# Editing a minibinder against an anti-anti-sigma factor

A phenylalanine, flanked by arginines on a helix, is the landmark of this binding site. The target is an anti-anti-sigma factor from Streptomycetaceae, and the binder is a 75-residue miniprotein. Every structure and binding outcome here came from computation, with nothing measured experimentally.

Target sequence: MPTPNADRPLRITTLTTPTPARVLHLAGEADYTSHHQLRMALAAALHDRPPLLVLDLSDLEFCDSTFLAELFRARSKAPGVPLVLATPGPQVRRLLDITGADQILTVTDSVPAAIEHHVMHIPEQHKHSTGDQLEP

Starting binder: EKEEKLELFKELSRKAVRKFYIMLESGDDDDENFDVFAKLLNFLVDFIMAMENDKEIDEDEQEKIFKFAKKVLGI

Here is the predicted structure of the unmutated complex.
Amino acid sequence: MPTPNADRPLRITTLTTPTPARVLHLAGEADYTSHHQLRMALAAALHDRPPLLVLDLSDLEFCDSTFLAELFRARSKAPGVPLVLATPGPQVRRLLDITGADQILTVTDSVPAAIEHHVMHIPEQHKHSTGDQLEP
Amino acid sequence: EKEEKLELFKELSRKAVRKFYIMLESGDDDDENFDVFAKLLNFLVDFIMAMENDKEIDEDEQEKIFKFAKKVLGI
Repeated sequence: MPTPNADRPLRITTLTTPTPARVLHLAGEADYTSHHQLRMALAAALHDRPPLLVLDLSDLEFCDSTFLAELFRARSKAPGVPLVLATPGPQVRRLLDITGADQILTVTDSVPAAIEHHVMHIPEQHKHSTGDQLEP
Repeated sequence: EKEEKLELFKELSRKAVRKFYIMLESGDDDDENFDVFAKLLNFLVDFIMAMENDKEIDEDEQEKIFKFAKKVLGI
């Protein structure tokens, strides 16, 4: 691995939290050279269909449009699993703004806010179509 | 004018994102389509950021990006 003046390779860590949300922490740079690594990590995180996937972007220093493409691909491969971007830095936020992706993807100011956003957005989860509709 | 051109390319980038999202939702994605949209979006974003930083932009490059965007987006 090059180190002086070197790339900051993408690093993805699964964080254990007391909530049912799956949290991936992304650090370094997410670009075309690392997009396959990102794709594999997203597929693994979504394989068991968690109730929420949060990407903690607080240490993600750079991304290009392949980052967005991989997020959209992951979302389409696991419909029904909310994907929330937490704490994007200035460069990542600028990309989201330029492309309008922040109008498609949910962005929050922190991981706790992402979890709170999901809770507030959950429809009445113990009511399926047959819930308390047993009255005549 | 530079501000109007900047907004045009920003609108193109937003259209590219929306079209890519729709393509994925309809199941019309494959690796070639993924690569084409990702490449287009990278060109648009790099161009927009260069314009915002007052870098000199080759008019031939601008025209090539614009033609590529129109072809991919069907406009």

In the starting model, the binder's first helix lay against that landmark, Phe72, and the nearby Ala69. Its second helix ran past the target's Asp64 and Ser65 toward Ile98 and Arg94. A script edited the binder, and each design was compared with the parent sequence, the best one up to that point.

## Design 1: phenylalanine 20 to leucine

This first-helix edit was predicted to destabilize the complex. Phe20 had rested against the target's Ala69 and Phe72, which the smaller leucine only grazed, and binder Leu41 also lost touch with target Thr99. Losing nonpolar contact probably outweighed a new salt bridge from binder Asp31 to target Arg73. The edit was dropped.

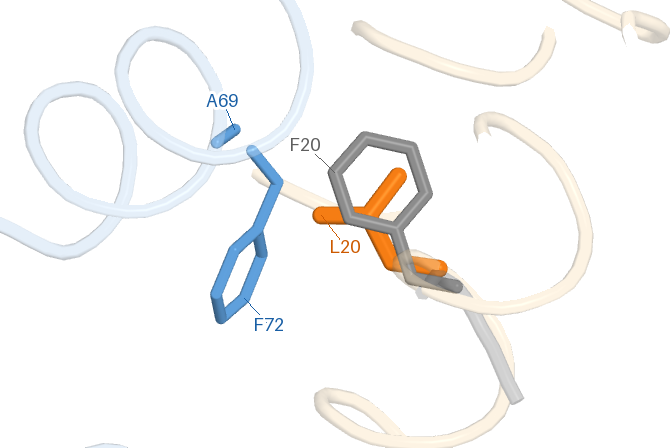
Phenylalanine 20 to leucine near Ala69 and Phe72, with the old side chain gray, the new one orange and target residues blue. Each close-up shows one of several predicted models, with close polar atoms joined by dashes; a bond that most other predictions lack is treated as absent in the text.

## Design 2: phenylalanine 20 to leucine, leucine 24 to phenylalanine

Predicted binding was improved by this swap within the first helix. Leu24 had touched the target's Phe72 and Arg73; Phe24 reached Ala69 as well, and Leu20 now sat firmly against Ala69 and Phe72. Since Leu20 alone had been a setback, the ring at 24 apparently made the difference, perhaps by covering more of the nonpolar patch. Both edits entered the parent sequence.

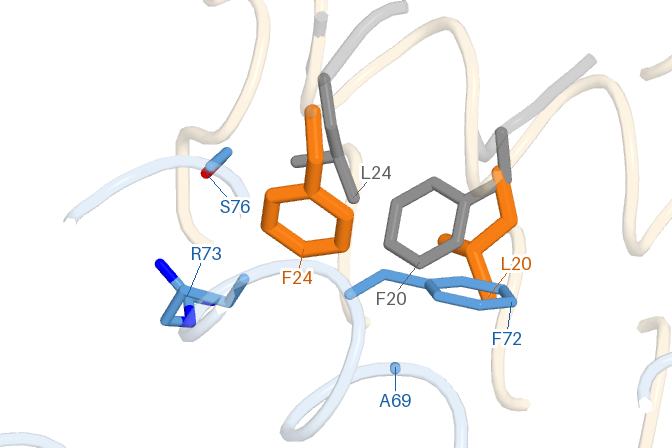
Leucine 24 to phenylalanine and phenylalanine 20 to leucine, with target Ala69, Phe72, Arg73 and Ser76.

## Design 3: isoleucine 48 to valine, methionine 49 to isoleucine

Together, these second-helix edits were predicted to stabilize the complex, and both were kept. Both positions still touched the target's Ile98, although position 49 gave up Arg94 and binder Ser13 lost its hydrogen bond to the Ile98 backbone. Compact, branched side chains may suit Ile98, but the contacts did not explain the gain.

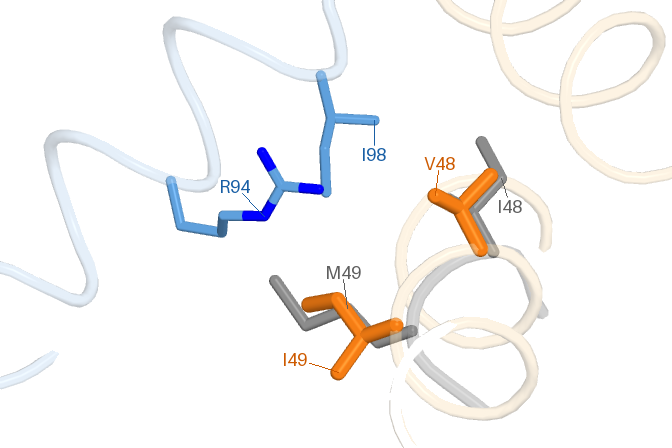
Methionine 49 to isoleucine and isoleucine 48 to valine beside target Arg94 and Ile98.

## Design 4: asparagine 42 to glutamate

The edited binder was predicted to bind more weakly and was set aside. From the second helix, Asn42 had hydrogen-bonded to the target's Asp64 and Ser65. Glutamate kept the bonds to Ser65 but lost the one to Asp64, placing a negative charge beside it instead. Repulsion was the likely cost.

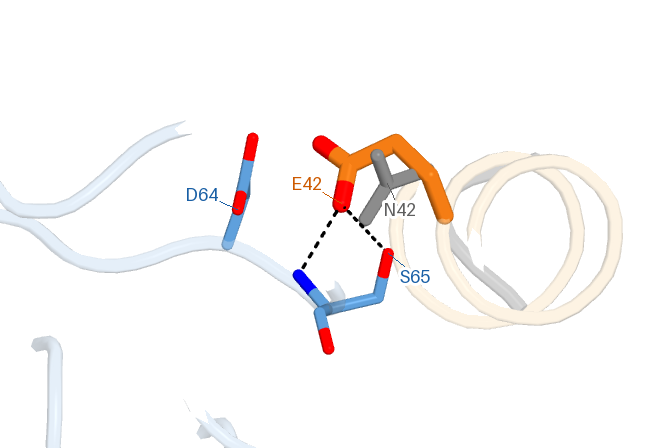
Asparagine 42 to glutamate next to target Asp64 and Ser65.

## Design 5: leucine 20 to tyrosine, glutamate 25 to lysine

With these two first-helix edits, predicted binding was reduced. Tyr20 made no lasting contact where leucine had met the target's Ala69 and Phe72, and Lys25 lost the glutamate's faint touch on Ser76. A hydroxyl-bearing ring may have fitted poorly beside binder Phe24, though the charge reversal could also have mattered. Neither edit was kept.

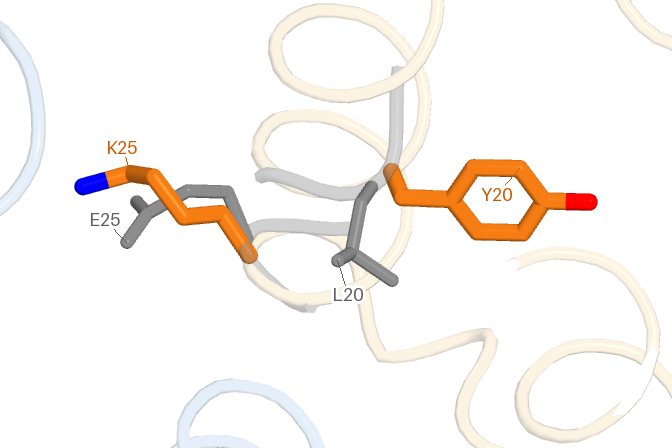
Leucine 20 to tyrosine and glutamate 25 to lysine, with the old binder laid onto the new pose and no target residue near enough to draw.

## Design 6: phenylalanine 24 to arginine, phenylalanine 34 to tyrosine

This pair was predicted to destabilize the complex severely and was discarded. Arg24 left the target's Ala69 and Arg73 and brought its positive charge close to Arg75. On the second helix, Phe34 had nestled against target His35, Thr66, Ala69 and Glu70, whereas tyrosine only skimmed the surface. Either loss could have been responsible.

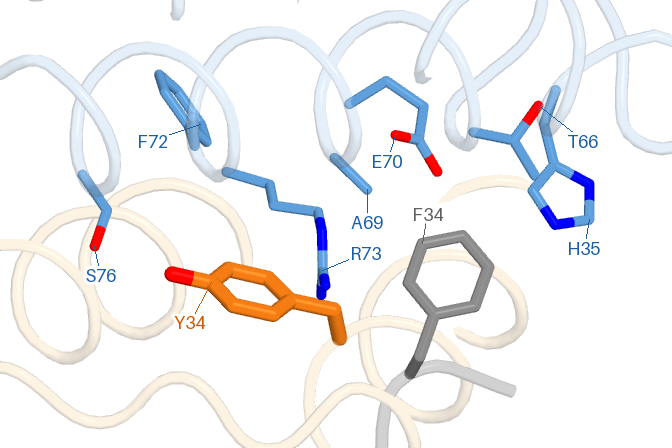
Phenylalanine 34 to tyrosine, with target residues including His35, Thr66, Ala69 and Glu70.

## Design 7: leucine 6 to isoleucine, alanine 38 to lysine

The result was predicted to bind more tightly and became the parent sequence. Position 6, in the first helix, had no stable target contact before or after. In the second, Lys38 retained alanine's backbone hydrogen bond to the target's Ser65 and added contact with Ser65 and Ala69. Lysine's long hydrocarbon stem plausibly helped, though it was never tested alone.

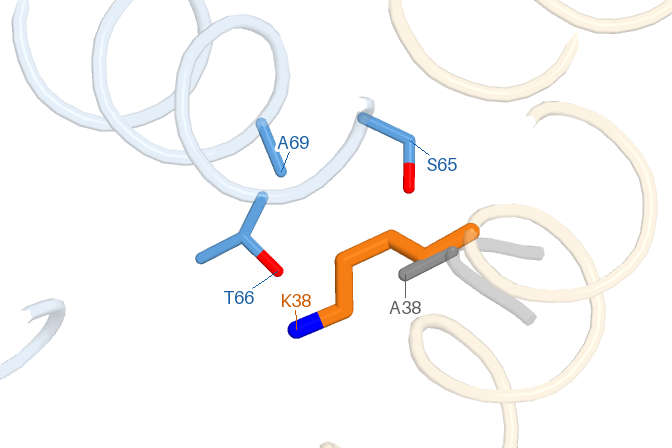
Alanine 38 to lysine beside target Ser65, Thr66 and Ala69.

## Design 8: glutamate 52 to serine

Predicted binding was essentially unchanged, so the parent sequence stood. Glu52, late in the second helix, had no consistent partner in this parent's model, while serine hydrogen-bonded to the target's Arg94. A bond at the edge of an interface competes with water, which may be why it added so little.

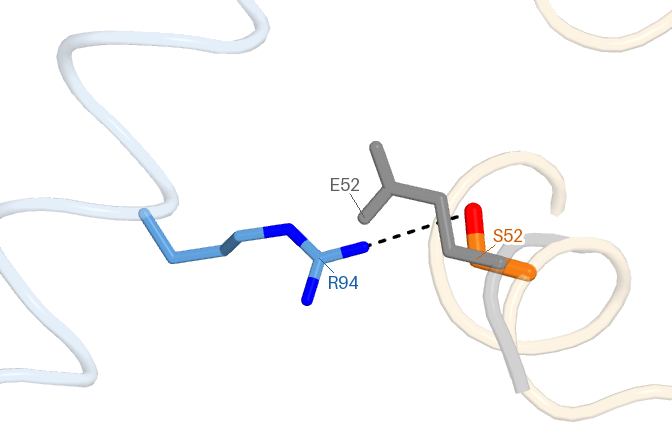
Glutamate 52 to serine near target Arg94.

## Design 9: lysine 10 to asparagine, phenylalanine 34 to tyrosine

Predicted binding was sharply reduced, and the pair was rejected. Before and after, position 10 in the first helix only brushed the target's Ile98, and position 34 only brushed Arg73, so the contacts offered no explanation. Tyr34 had now appeared in two large setbacks, making it a suspect, though always with a companion edit.

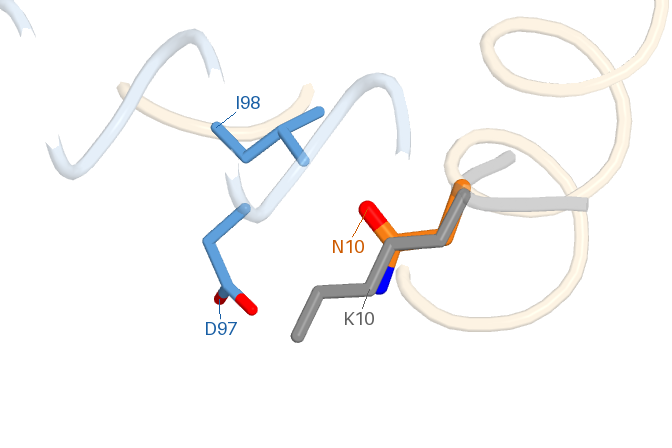
Lysine 10 to asparagine near target Asp97 and Ile98.

## Design 10: serine 13 to threonine, tyrosine 21 to alanine

These first-helix edits were predicted to destabilize the complex and were not retained. Thr13 settled against the target's Thr99, which serine had hardly reached. Tyr21 had spanned target Phe72, Arg75 and Ile104, but alanine held only Phe72. New polar contacts, including a salt bridge from binder Glu25 to target Arg75, apparently fell short of compensating.

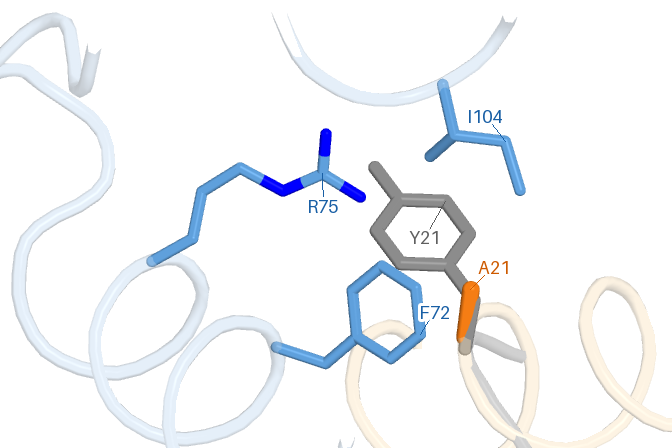
Tyrosine 21 to alanine, with target Phe72, Arg75 and Ile104.

## Design 11: phenylalanine 24 to lysine, lysine 39 to isoleucine

This design was predicted to bind far more weakly and went no further. Lys24 still lay along the target's Ala69, Phe72 and Arg73, but carried positive charge close to target Arg39 and Arg73. On the second helix, Ile39 lost the lysine's marginal contact with target Ser65. As with arginine at 24, repulsion was a plausible contributor.

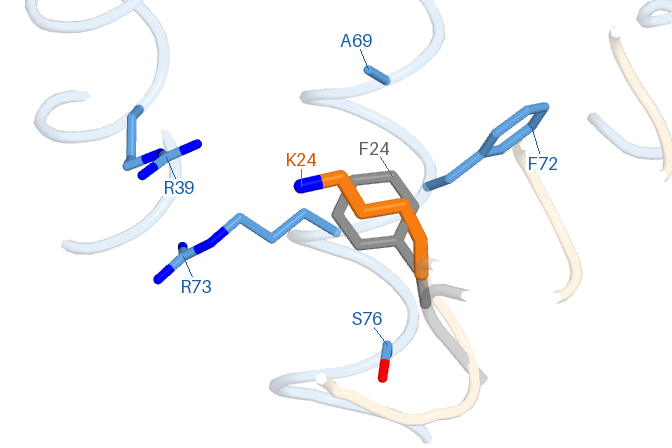
Phenylalanine 24 to lysine among target Arg39, Ala69, Phe72, Arg73 and Ser76.

## Design 12: serine 13 to phenylalanine, arginine 14 to glutamine

These neighboring first-helix edits were predicted to destabilize the complex greatly, and both were abandoned. Ser13 had lightly touched the target's Ile98 and Thr99, and Arg14 had brushed Thr99. The variant could not be placed reliably on the target, so its contacts were unknown. A ring might simply have been too large for the serine's space.

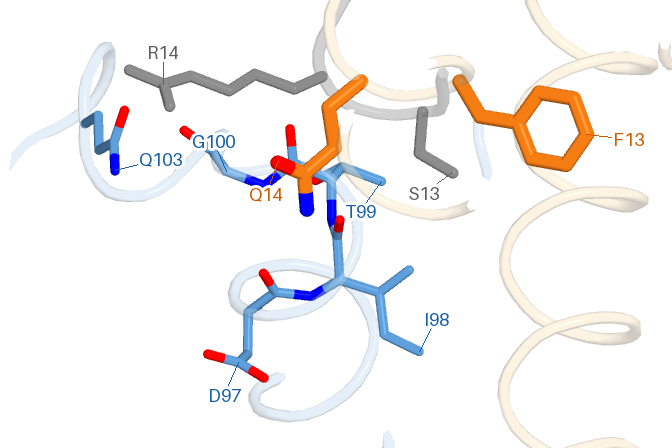
Arginine 14 to glutamine and serine 13 to phenylalanine, laid onto the earlier pose beside target Asp97, Ile98, Thr99 and Gly100.

## Design 13: leucine 20 to phenylalanine, phenylalanine 24 to glutamine

Predicted binding was reduced, leaving the parent sequence in place. The restored Phe20 touched the target's Ala69 and Phe72 just as leucine had, while Gln24 kept Phe72 and Arg73 but missed Ala69. This suggested that a ring at 20 could not make up for a polar residue at 24, even an uncharged one.

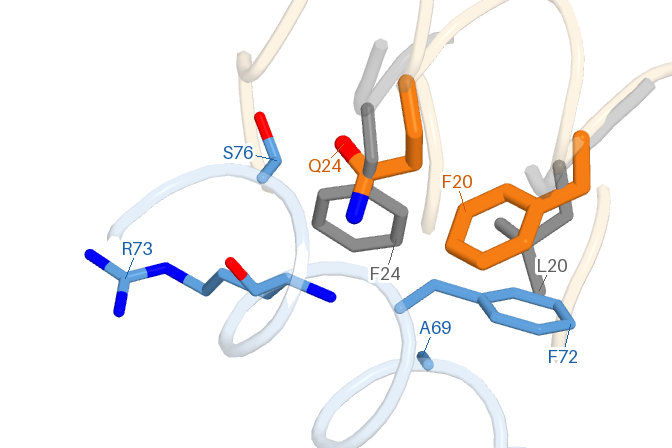
Phenylalanine 24 to glutamine and leucine 20 to phenylalanine, with target Ala69, Phe72, Arg73 and Ser76.

## Design 14: leucine 41 to isoleucine

This second-helix edit was predicted to stabilize the complex and was carried forward. Leucine had touched the target's Ser65 and Thr99, whereas isoleucine touched only Ser65. Meanwhile, binder Ser13 regained its hydrogen bond to the backbone of target Ile98. Branching nearer the main chain may have let the neighboring helix seat better.

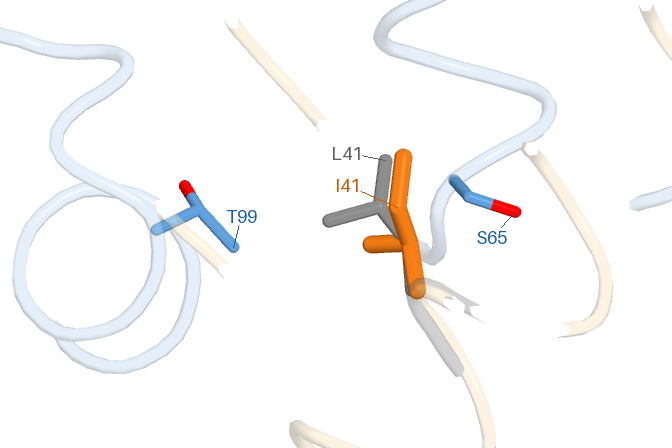
Leucine 41 to isoleucine, with target Ser65 and Thr99.

## Design 15: tyrosine 21 to alanine, asparagine 53 to aspartate

Predicted binding stayed about level, and neither edit was adopted. Ala21 again kept only the target's Phe72, giving up Ile104 and the tyrosine's hydrogen bond to Arg75. Asp53, on the second helix, turned a faint contact with target Arg94 into a salt bridge, and binder Glu25 paired with Arg75. Those charge pairs may have offset the missing ring.

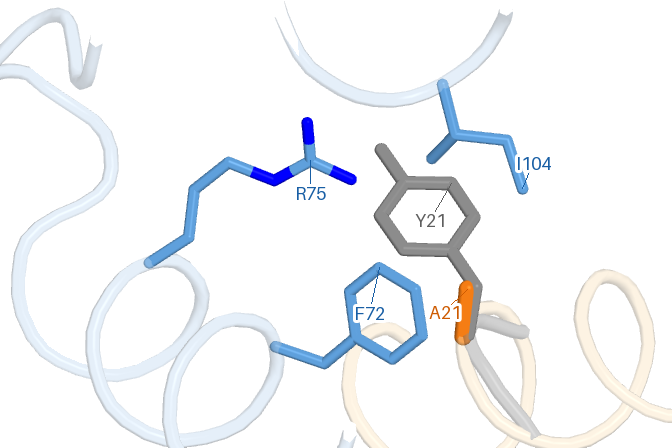
Tyrosine 21 to alanine opposite target Phe72, Arg75 and Ile104.

## Design 16: serine 13 to valine, phenylalanine 24 to tryptophan

The pair was predicted to bind much more weakly and was dropped. Val13 touched the target's Ile98 and Thr99 but could not make serine's hydrogen bond. Trp24 lost target Ala69 while gaining a backbone hydrogen bond with Ser76. Binder Arg14 picked up contacts and Tyr21 lost some, hinting that the added bulk had shifted the first helix.

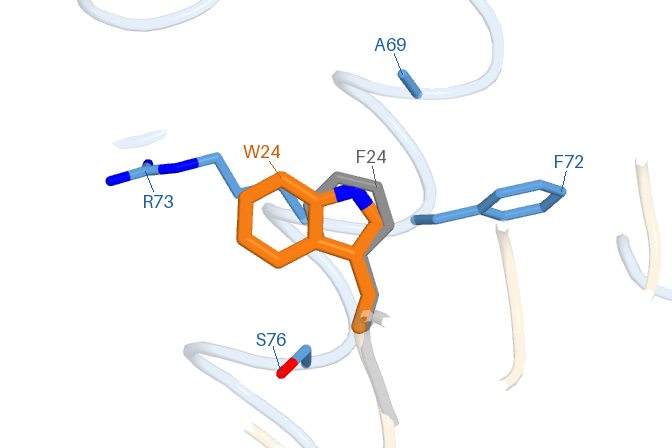
Phenylalanine 24 to tryptophan, with target Ala69, Phe72, Arg73 and Ser76.

## Design 17: lysine 39 to methionine, alanine 50 to lysine

These second-helix edits left predicted binding about the same and were not kept. Methionine, like lysine, only grazed the target's Ser65, and position 50 had no regular partner either way. Both seemed too peripheral to matter much.

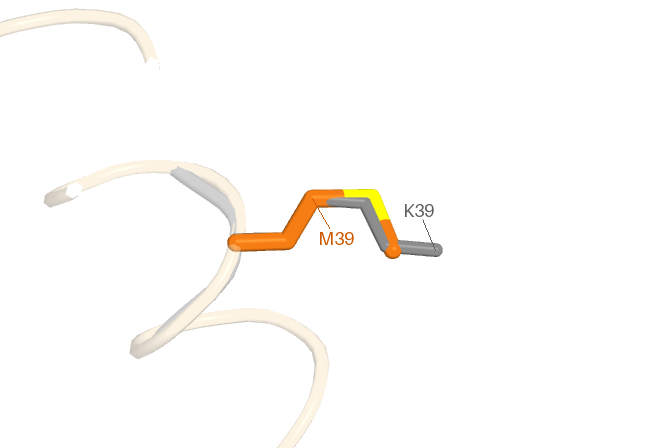
Lysine 39 to methionine, with no target residue close enough to draw.

## Design 18: lysine 39 to methionine, glutamate 52 to serine

Predicted binding hardly moved, so the parent sequence remained. Met39 lost the light touch on the target's Ser65. Glu52 formed a salt bridge with target Arg94 in this parent's model, and serine replaced it with a hydrogen bond, apparently an even trade.

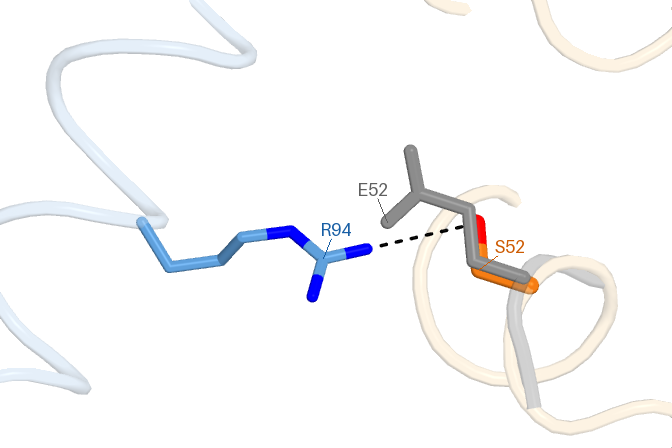
Glutamate 52 to serine facing target Arg94.

## Design 19: phenylalanine 34 to histidine, isoleucine 41 to phenylalanine

These second-helix edits were predicted to destabilize the complex substantially and were rejected. His34, like phenylalanine, scarcely reached the target's Arg73. Phe41 extended beyond target Ser65 to Leu68, Leu95 and Thr99, but binder Val45 lost Leu95. The ring may have wedged into a tight space, or the more polar His34 may have been to blame.

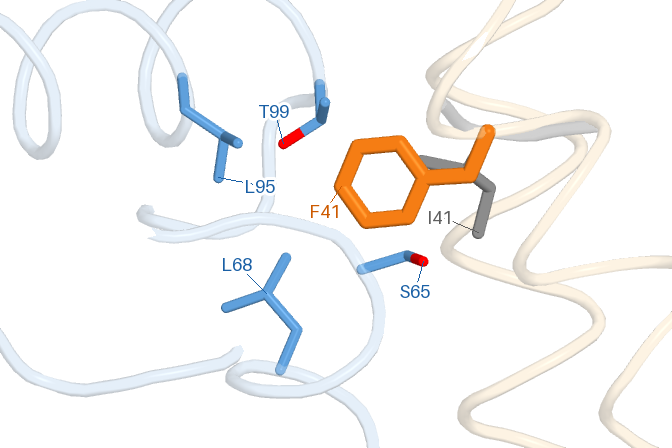
Isoleucine 41 to phenylalanine among target Ser65, Leu68, Leu95 and Thr99.

## What this target wants from a binder

Design 14 was the best overall, predicted to bind far more tightly than the starting binder, with a confidently modelled interface. It carried Ile6, Leu20, Phe24, Lys38, Ile41, Val48 and Ile49.

Final binder: EKEEKIELFKELSRKAVRKLYIMFESGDDDDENFDVFKKLINFLVDFVIAMENDKEIDEDEQEKIFKFAKKVLGI

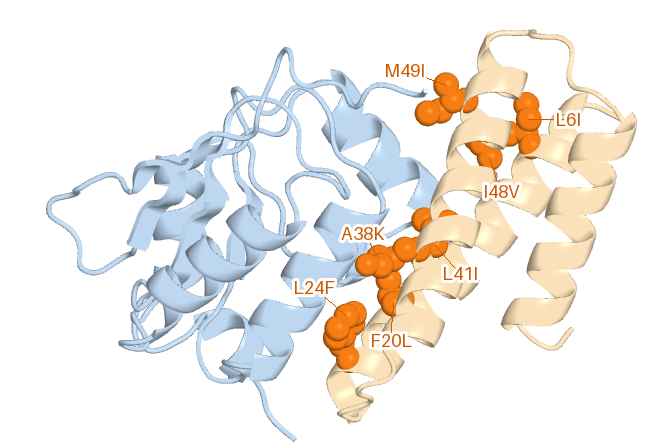
The final complex, with the target pale blue, the binder pale orange and side chains that differ from the start as orange spheres.

On the first helix, the predictions favored nonpolar cover for the target's Ala69 and Phe72: leucine at 20 paired with phenylalanine at 24, alongside Val17. Tyr21 extended that cover to target Arg75 and Ile104, although one design with extra salt bridges managed without it. At 13, they favored a small serine able to hydrogen-bond to the backbone of target Ile98.

On the second helix, they favored Lys38 and Ile41 against the target's Ser65, and a neutral hydrogen-bonding Asn42 beside Asp64. Branched nonpolar residues at 45, 48 and 49 surrounded target Ile98. Binder positions 39, 50 and 52 tolerated some change.

The predictions argued against a negative charge at 42. They also disfavored designs with positive, polar or oversized residues at 24, larger residues at 13, tyrosine at 20, a ring at 41, or polar rings in place of Phe34. Those warnings came from paired edits, so they are less certain for any one residue.